A binder for this site on a bacterial DUF4143 domain-containing protein must cover a patch of aromatic and aliphatic side chains while accommodating the lysines and arginines around it. Nonpolar surface rewards burial only when the shapes match, and charged groups are costly to pull out of water unless they find a partner.

The target sequence is: MVNICYCLNFPELPLQGNYDDTKYKIYFADSGLLVAMLDEEAQEDLRTNKNLGVYKGALYENVVGEAMVKAGYKLYYYKRDDSTLEQDFFVRTASALIPVEVKAKNGTAKSMRTLISSEKYADIHCGIKFTGGNIGYSDNIYTFPCFCAFLLKRYLVGANI

The starting design, a minibinder of 63 residues, is: MSLFLKFDEDDLTKEEKENFVSGFITTQKISGGDPEEIKALENSDDPMKDGIKIIDKIEKKLN

The two are predicted to dock like this:
């Protein structure tokens, strides 16, 4: 079973109907099963060699996608044509669109700052970053450990973001 | 209560607890967490409580 993430036409509300159904990413619905299905060599590499950043980044991205779908969110990303601007996921509240980044992509941090700072993206005022670090907040970006993605909806409601 | 868990665990639904525990186990496997702790959590009678203990340990190391 898979979850499908569609590319937004433009990062603004509403999300429904605001995507290109020919541009998509595929995630596994069960990240635990994904990790368990890795061959013995890959699983050994995860246990013993923490320098597999790109590979681990893709696994963490799948975890966050799973968590968002299980919280009831549909998955959307954004990639601006002929640009390095790309954002892994978005989540919405009643009044705001919130870009979501998973740590393994240094370039997406620049994209998130562009989305927050530019008046072009009128619905975006803050962002969420899932990392290997502790909970934090700086410069309109909330930082969480990746496993906190399963509580994201609770954080959004509780913090009134 | 841990900074990672802002809410009383009693405020979470059974489904939310199960998803959180499953997701936490997966992230520990990805990050190279202690295999004995992961196995114990997978076999736990109260995995949310046991998971909180592991999270508290991780939080201390991140400070």

Every structure here, and every verdict on binding, comes from computation rather than measurement.

The binder's first helix supplies much of the starting interface. Its F20 and F24 lie against target F147, its I30 sits among target V35, K56, L59 and Y60, and its E16 forms a salt bridge with target R154. The loop before this helix runs past target R154 and Y155, and the third helix touches the site through I55 and L62. Each variant is built on the best design so far, called the reference, and compared with it. Swaps always refer to binder residues.

Should S31→M and G32→D be adopted, the target is predicted to be held far more weakly. Binder S31, at the end of the first helix, only grazes target K56 and Y60, and binder G32 in the next loop grazes target L46 and R47. The variant cannot be placed reliably on the target. Glycine permits backbone angles that other residues resist, so the turn may suffer, but the bulkier methionine could equally be responsible. The starting design remains the reference.

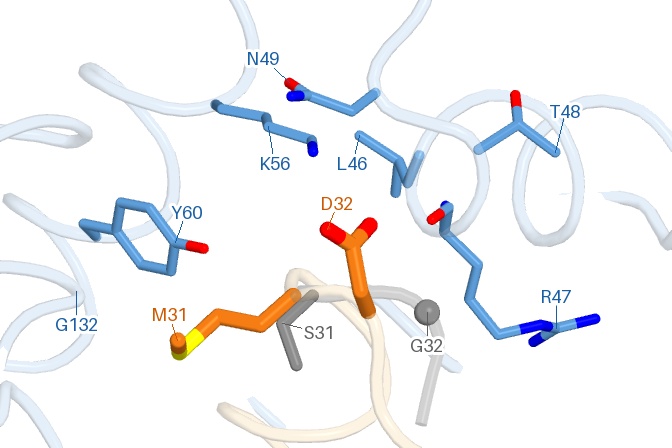
S31→M and G32→D, with old side chains in gray, new ones in orange, and target residues including L46, R47, K56 and Y60 in blue. Only one of the repeated predictions is pictured each time, with dashes for its possible hydrogen bonds; only those that persist from model to model count as bonds in the text.

Once F7→Y and E16→S are introduced, the modelled interaction weakens greatly. In the N-terminal loop, F7 rests on target R154, which the tyrosine hardly reaches. Serine, short and uncharged, gives up the salt bridge to that same arginine. Binder K6, D11 and L12 also lose their respective contacts with target Y155, R154 and L151. This suggests that the whole loop loosens, though neither swap can be singled out.

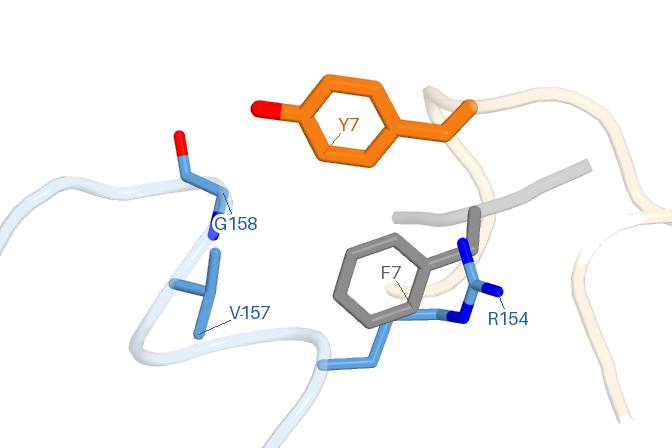
F7→Y near target R154, V157 and G158, with the old binder laid onto the new pose.

Grafting L12→V and F24→D onto the reference is expected to loosen its grip severely. Loop residue L12 normally lies against target L151 and R154, and F24 against target F147. No trustworthy pose emerges for the variant. Valine shortens one nonpolar contact, while aspartate brings a charge toward an aromatic ring that cannot replace its water, a plausible source of the loss.

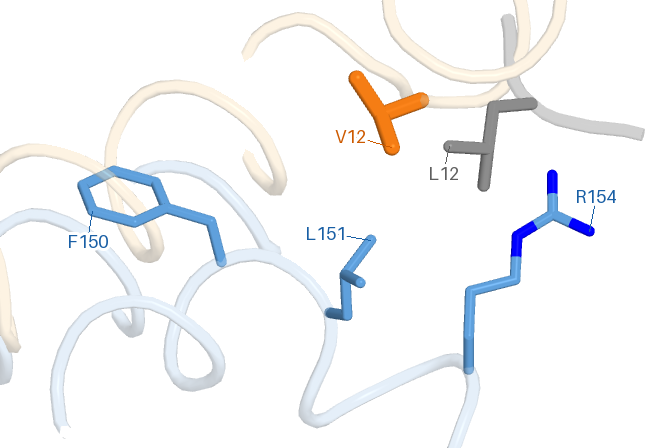
L12→V beside target F150, L151 and R154, with the variant laid onto the earlier design's pose.

Of the two, the reference and the variant with K6→P and D11→E, the better predicted binder is the variant. Both swaps fall in the N-terminal loop. Proline leans on target Y155 as lysine does, and glutamate keeps the backbone hydrogen bond to target R154, so the contacts do not explain the gain. Proline may stiffen the loop in a useful shape, but its effect is not isolated. Both swaps are carried into the new reference.

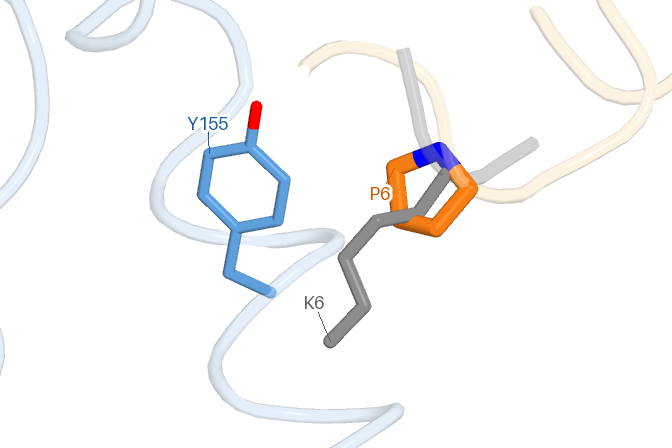
K6→P next to target Y155.

Should G32→K and N43→S be adopted, the target is expected to be held more weakly. Binder G32 brushes target L46 and R47, whereas the lysine brushes only the arginine, a like charge. Position 43, in the second helix, makes no lasting contact either way. Elsewhere, binder F4 comes away from target N134, P145 and F147. New contacts from binder P6, I55 and I58 apparently fail to compensate, and the reference stays.

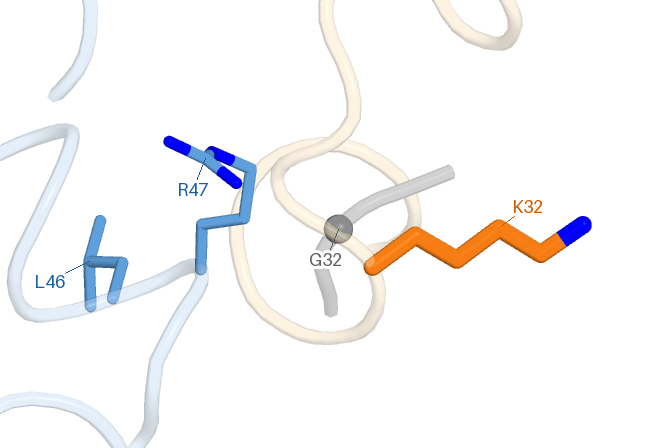
G32→K near target L46 and R47.

Once G32→K and P35→E are introduced, the predicted interaction weakens sharply. The lysine again only skims target R47, and position 35 in the second helix has no steady contact before or after. Binder F4 loses its backbone hydrogen bond to target Y155, and binder N19 leaves target K70. Replacing both a glycine and a proline around one turn may alter how the helices sit.

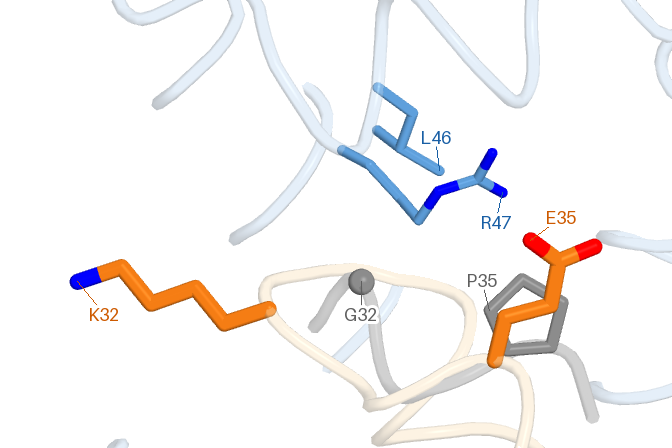
G32→K and P35→E with target L46 and R47.

Grafting F24→W and T27→L onto the reference greatly loosens its computed grip. On the first helix, tryptophan keeps the phenylalanine's contact with target F147. Leucine keeps the threonine's contacts with target C146 and F147 and also reaches target Y60 and V63. Touching more residues need not mean fitting better: two enlarged side chains, a helical turn apart, may crowd the same ring.

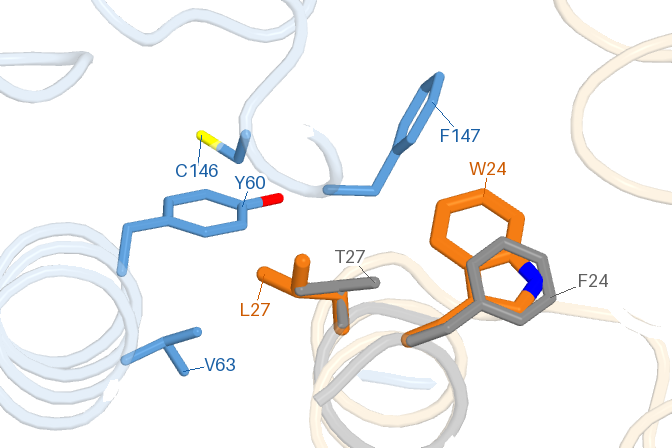
T27→L and F24→W among target Y60, V63, C146 and F147.

Between the reference and the variant with F4→A and E11→Q, the better modelled binder is the reference. From the N-terminal loop, F4 nestles against target N134, I135, P145, F147 and C148 and makes a backbone hydrogen bond to target Y155. Alanine merely grazes target I135 and Y155. Glutamine drops a negative charge but preserves the backbone bond to target R154, so the missing ring is the likelier cause.

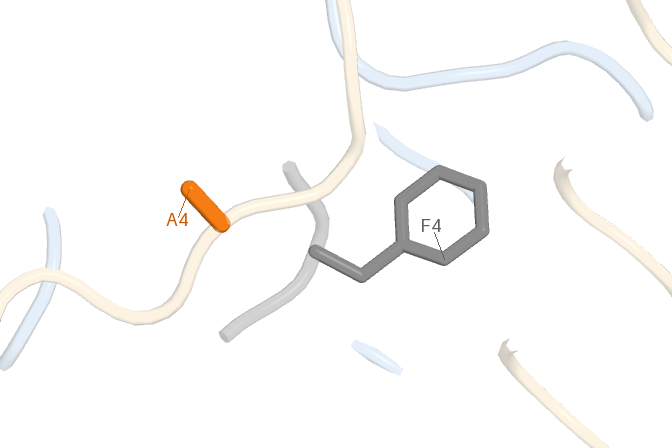
F4→A, with the old binder laid onto the new pose and no target residue close enough to be drawn.

Should T26→P and T27→I be adopted, the predicted hold on the target will be much weaker. In the reference, T26 lies against target S31 and G32, and binder T27 against target C146 and F147. The variant finds no dependable placement. Proline lacks the amide hydrogen needed within a helix, so distortion of the first helix is a reasonable suspicion, although isoleucine may contribute.

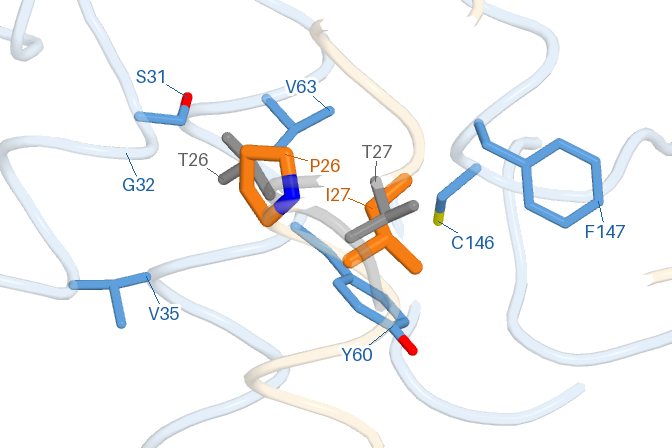
T27→I and T26→P with target residues including S31, G32, C146 and F147.

Once E16→F and G23→A are introduced, the interaction is predicted to weaken drastically. Both sit in the first helix. Phenylalanine cannot reproduce the salt bridge from E16 to target R154, and alanine adds a methyl group where glycine just meets target F150. Lost charge pairing or crowding could each matter, but the variant's pose is too uncertain to tell.

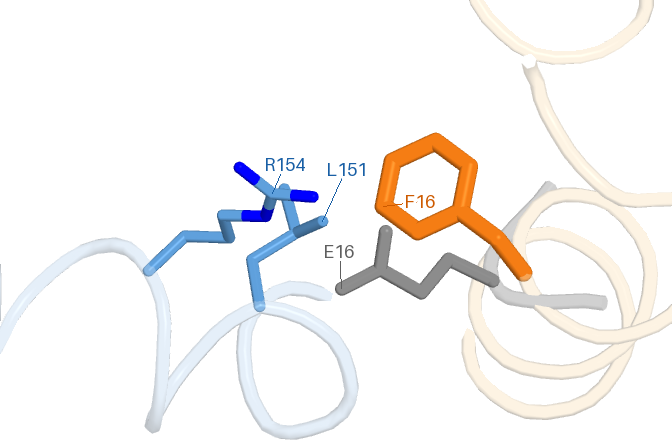
E16→F near target L151 and R154, with the variant laid onto the earlier design's pose.

Grafting E16→M and L62→F onto the reference leaves a far looser predicted grip. Methionine has roughly the reach of glutamate but no charge to offer target R154. Phenylalanine enlarges a third-helix residue that rests on target N134. Again there is no reliable pose to inspect. Serine, phenylalanine and methionine at position 16 all accompany large losses, which points to the salt bridge, although each comes with a second swap.

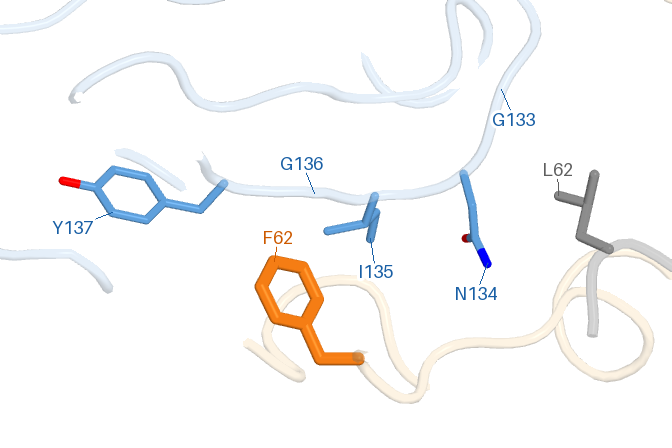
L62→F near target G133, N134 and I135, with the variant laid onto the earlier design's pose.

Of the reference and the variant with F4→W and N19→Y, the one expected to bind better is the reference. Tryptophan retains most of the contacts of F4 and adds a hydrogen bond to target N134, but no longer meets target C148. In the first helix, tyrosine lies on target K70 and F150 just as asparagine does. Binder F7 slips off target R154, hinting that the added bulk displaces the loop.

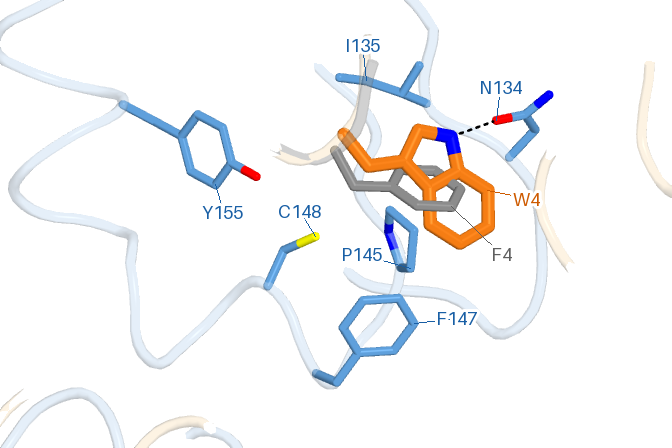
F4→W among target N134, I135, P145, F147, C148 and Y155.

Should L5→E and F20→Y be adopted, the modelled hold on the target will be weaker. Loop residue L5 lightly touches target L151, while glutamate makes no stable contact. Tyrosine meets target F147, F150 and L151 as F20 does, but carries a hydroxyl into those nonpolar surroundings. Binder F4 also loses target N134, P145 and F147. Added polarity at either position may suit this patch poorly.

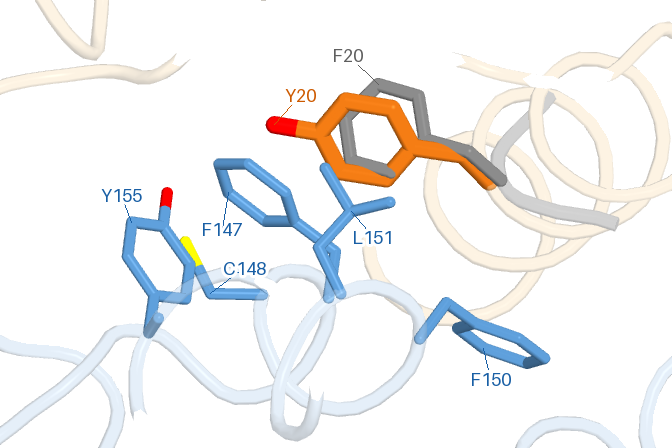
F20→Y with target residues including F147, F150 and L151.

Once F20→L and F24→L are introduced, the computed interaction strengthens. L20 keeps target F150 and L151 but gives up target F147, which binder L24 still touches. Binder L5 now settles on target L151, and binder I58 on target F147. The leucines remain nonpolar, and their smaller size may let the loop and third helix close in. The pair is carried forward, joining P6 and E11 in the reference.

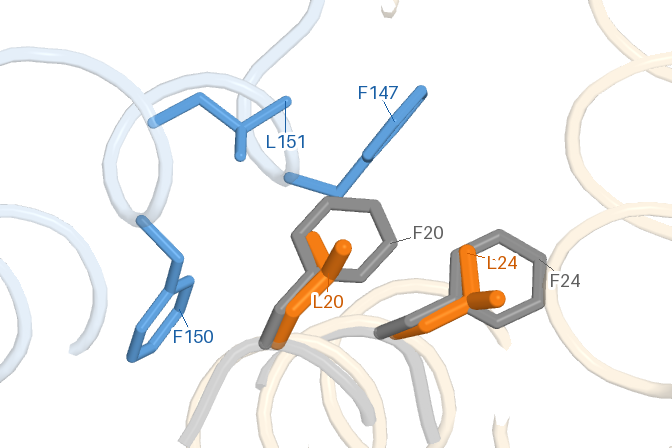
F20→L and F24→L against target F147, F150 and L151.

Grafting F4→H and E11→A onto this reference loosens its predicted grip. F4 lies against target I135, P145, F147 and C148, whereas the more polar histidine holds no steady contact. Binder L5 shifts from target L151 to I135, and binder F7 leaves target R154 and Y155. Alanine still makes the backbone hydrogen bond to target R154, so the contacts implicate position 4 more than position 11.

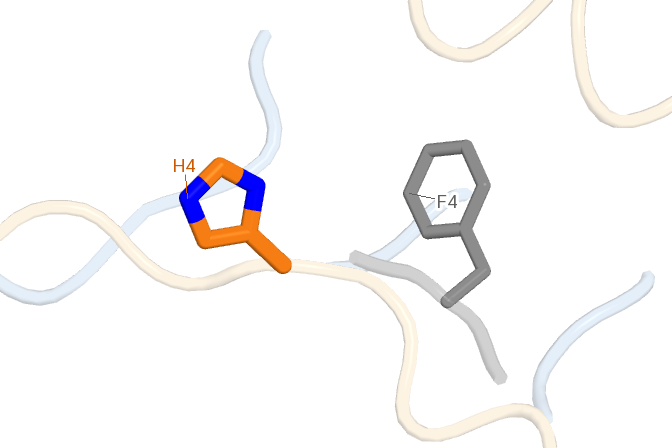
F4→H, with the old binder laid onto the new pose and no target residue near enough to appear.

Between the reference and the variant with L20→F and T27→F, the prediction favors the reference. Restoring phenylalanine at position 20 restores its contact with target F147. In the current reference, T27 already reaches target Y60, V63, C146 and F147, and the ring that replaces it loses target V63. The result fits the idea that this face of the first helix has little spare room.

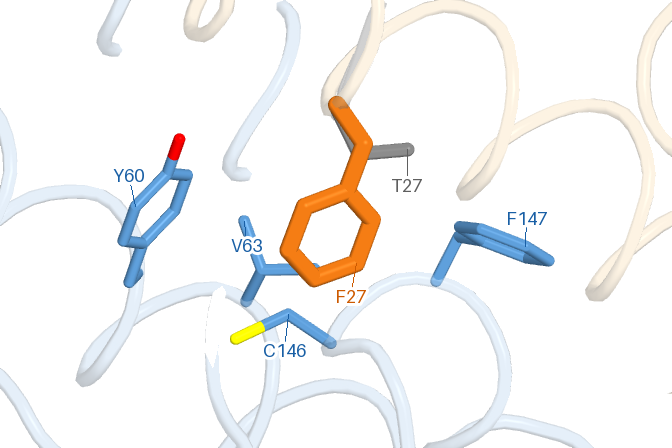
T27→F among target Y60, V63, C146 and F147.

Should N19→D and T27→I be adopted, the target is predicted to be held less tightly. Aspartate stays against target K70 and F150 and gains a salt bridge to the lysine. Isoleucine touches the same target residues as threonine. These contacts do not account for the decline. An exposed salt bridge often earns little, and isoleucine may be too large here, but both ideas are conjecture.

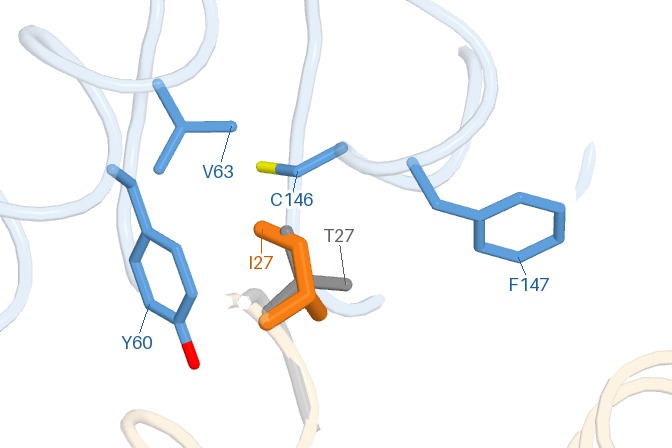
T27→I among target Y60, V63, C146 and F147.

Once P35→I and N63→Y are introduced, the modelled interaction becomes far weaker. Isoleucine loses the proline's faint contact with target R47. At the binder's C terminus, N63 hydrogen bonds to target N134, while the longer tyrosine bonds to target N106 instead. Binder F4 comes off target P145, F147 and C148 as binder P6 gains target G158 and A159, suggesting a shift that sacrifices well-fitted nonpolar surface.

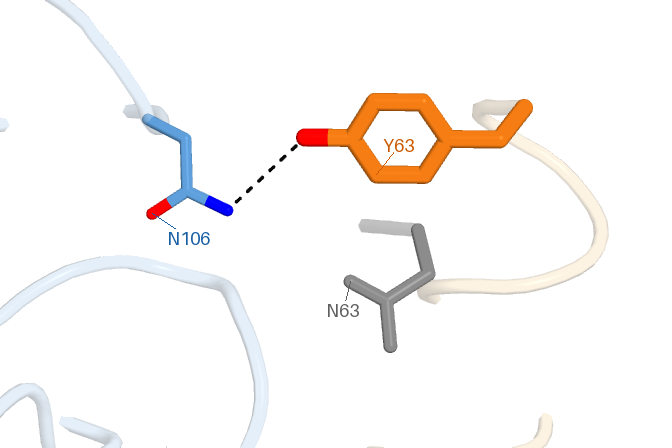
N63→Y near target N106, with the old binder laid onto the new pose.

Grafting F4→W and I30→V onto the reference is expected to loosen its grip greatly. Tryptophan again gains a hydrogen bond to target N134 and loses target C148. Valine, one carbon smaller than I30, gives up target V35 and the backbone hydrogen bond to target K56. Binder L5, N19 and L20 lose target L151, K70 and F150 respectively, although L20 gains target F147. Disturbing both ends of the interface may unsettle the helix between them.

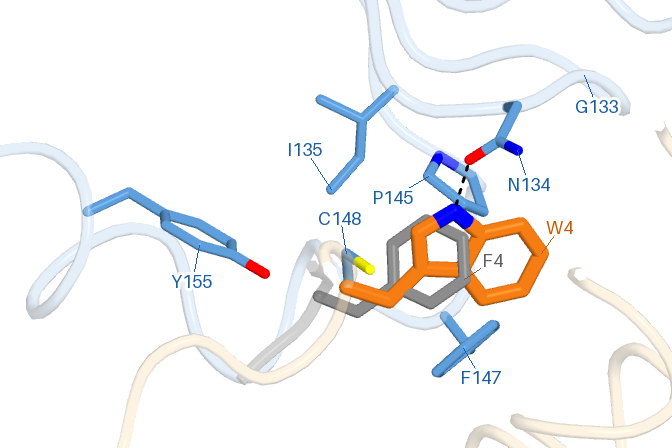
F4→W with target residues including N134, I135, P145, F147 and Y155.

The best design overall carries K6→P, D11→E, F20→L and F24→L. It is predicted to bind far better than the starting design, and its interface is modelled with confidence.

Its sequence is: MSLFLPFDEDELTKEEKENLVSGLITTQKISGGDPEEIKALENSDDPMKDGIKIIDKIEKKLN

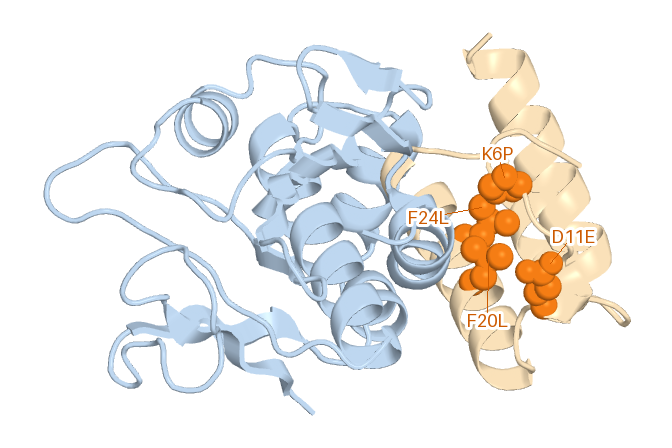
The whole final complex, with the target in pale blue, the binder in pale orange and the side chains that differ from the start as orange spheres.

The predictions favor a nonpolar centre of moderate size. Leucines at binder positions 20 and 24 together cover target F147, F150 and L151, supported by binder L5, L12, I55 and I58. Farther along the first helix, the favored design keeps compact threonines at 26 and 27 and isoleucine at 30, which spans target V35, K56, L59 and Y60. In the N-terminal loop, designs with phenylalanine at position 4, against target I135, P145, F147 and C148, fare better than those with alanine, histidine or tryptophan.

At the rim, the predictions favor P6 with E11, F7 against target R154, an acidic side chain at 16 to pair with that arginine, and L62 and N63 beside target N134. They disfavor variants that bring polar groups to 20 or 24, enlarge 27, put proline within the first helix, or replace binder G32 or P35. Because every swap is tested with a partner, these preferences are inferences about single positions. Taken together, they suggest that this target rewards a close fit more than extra bulk or an added polar bond.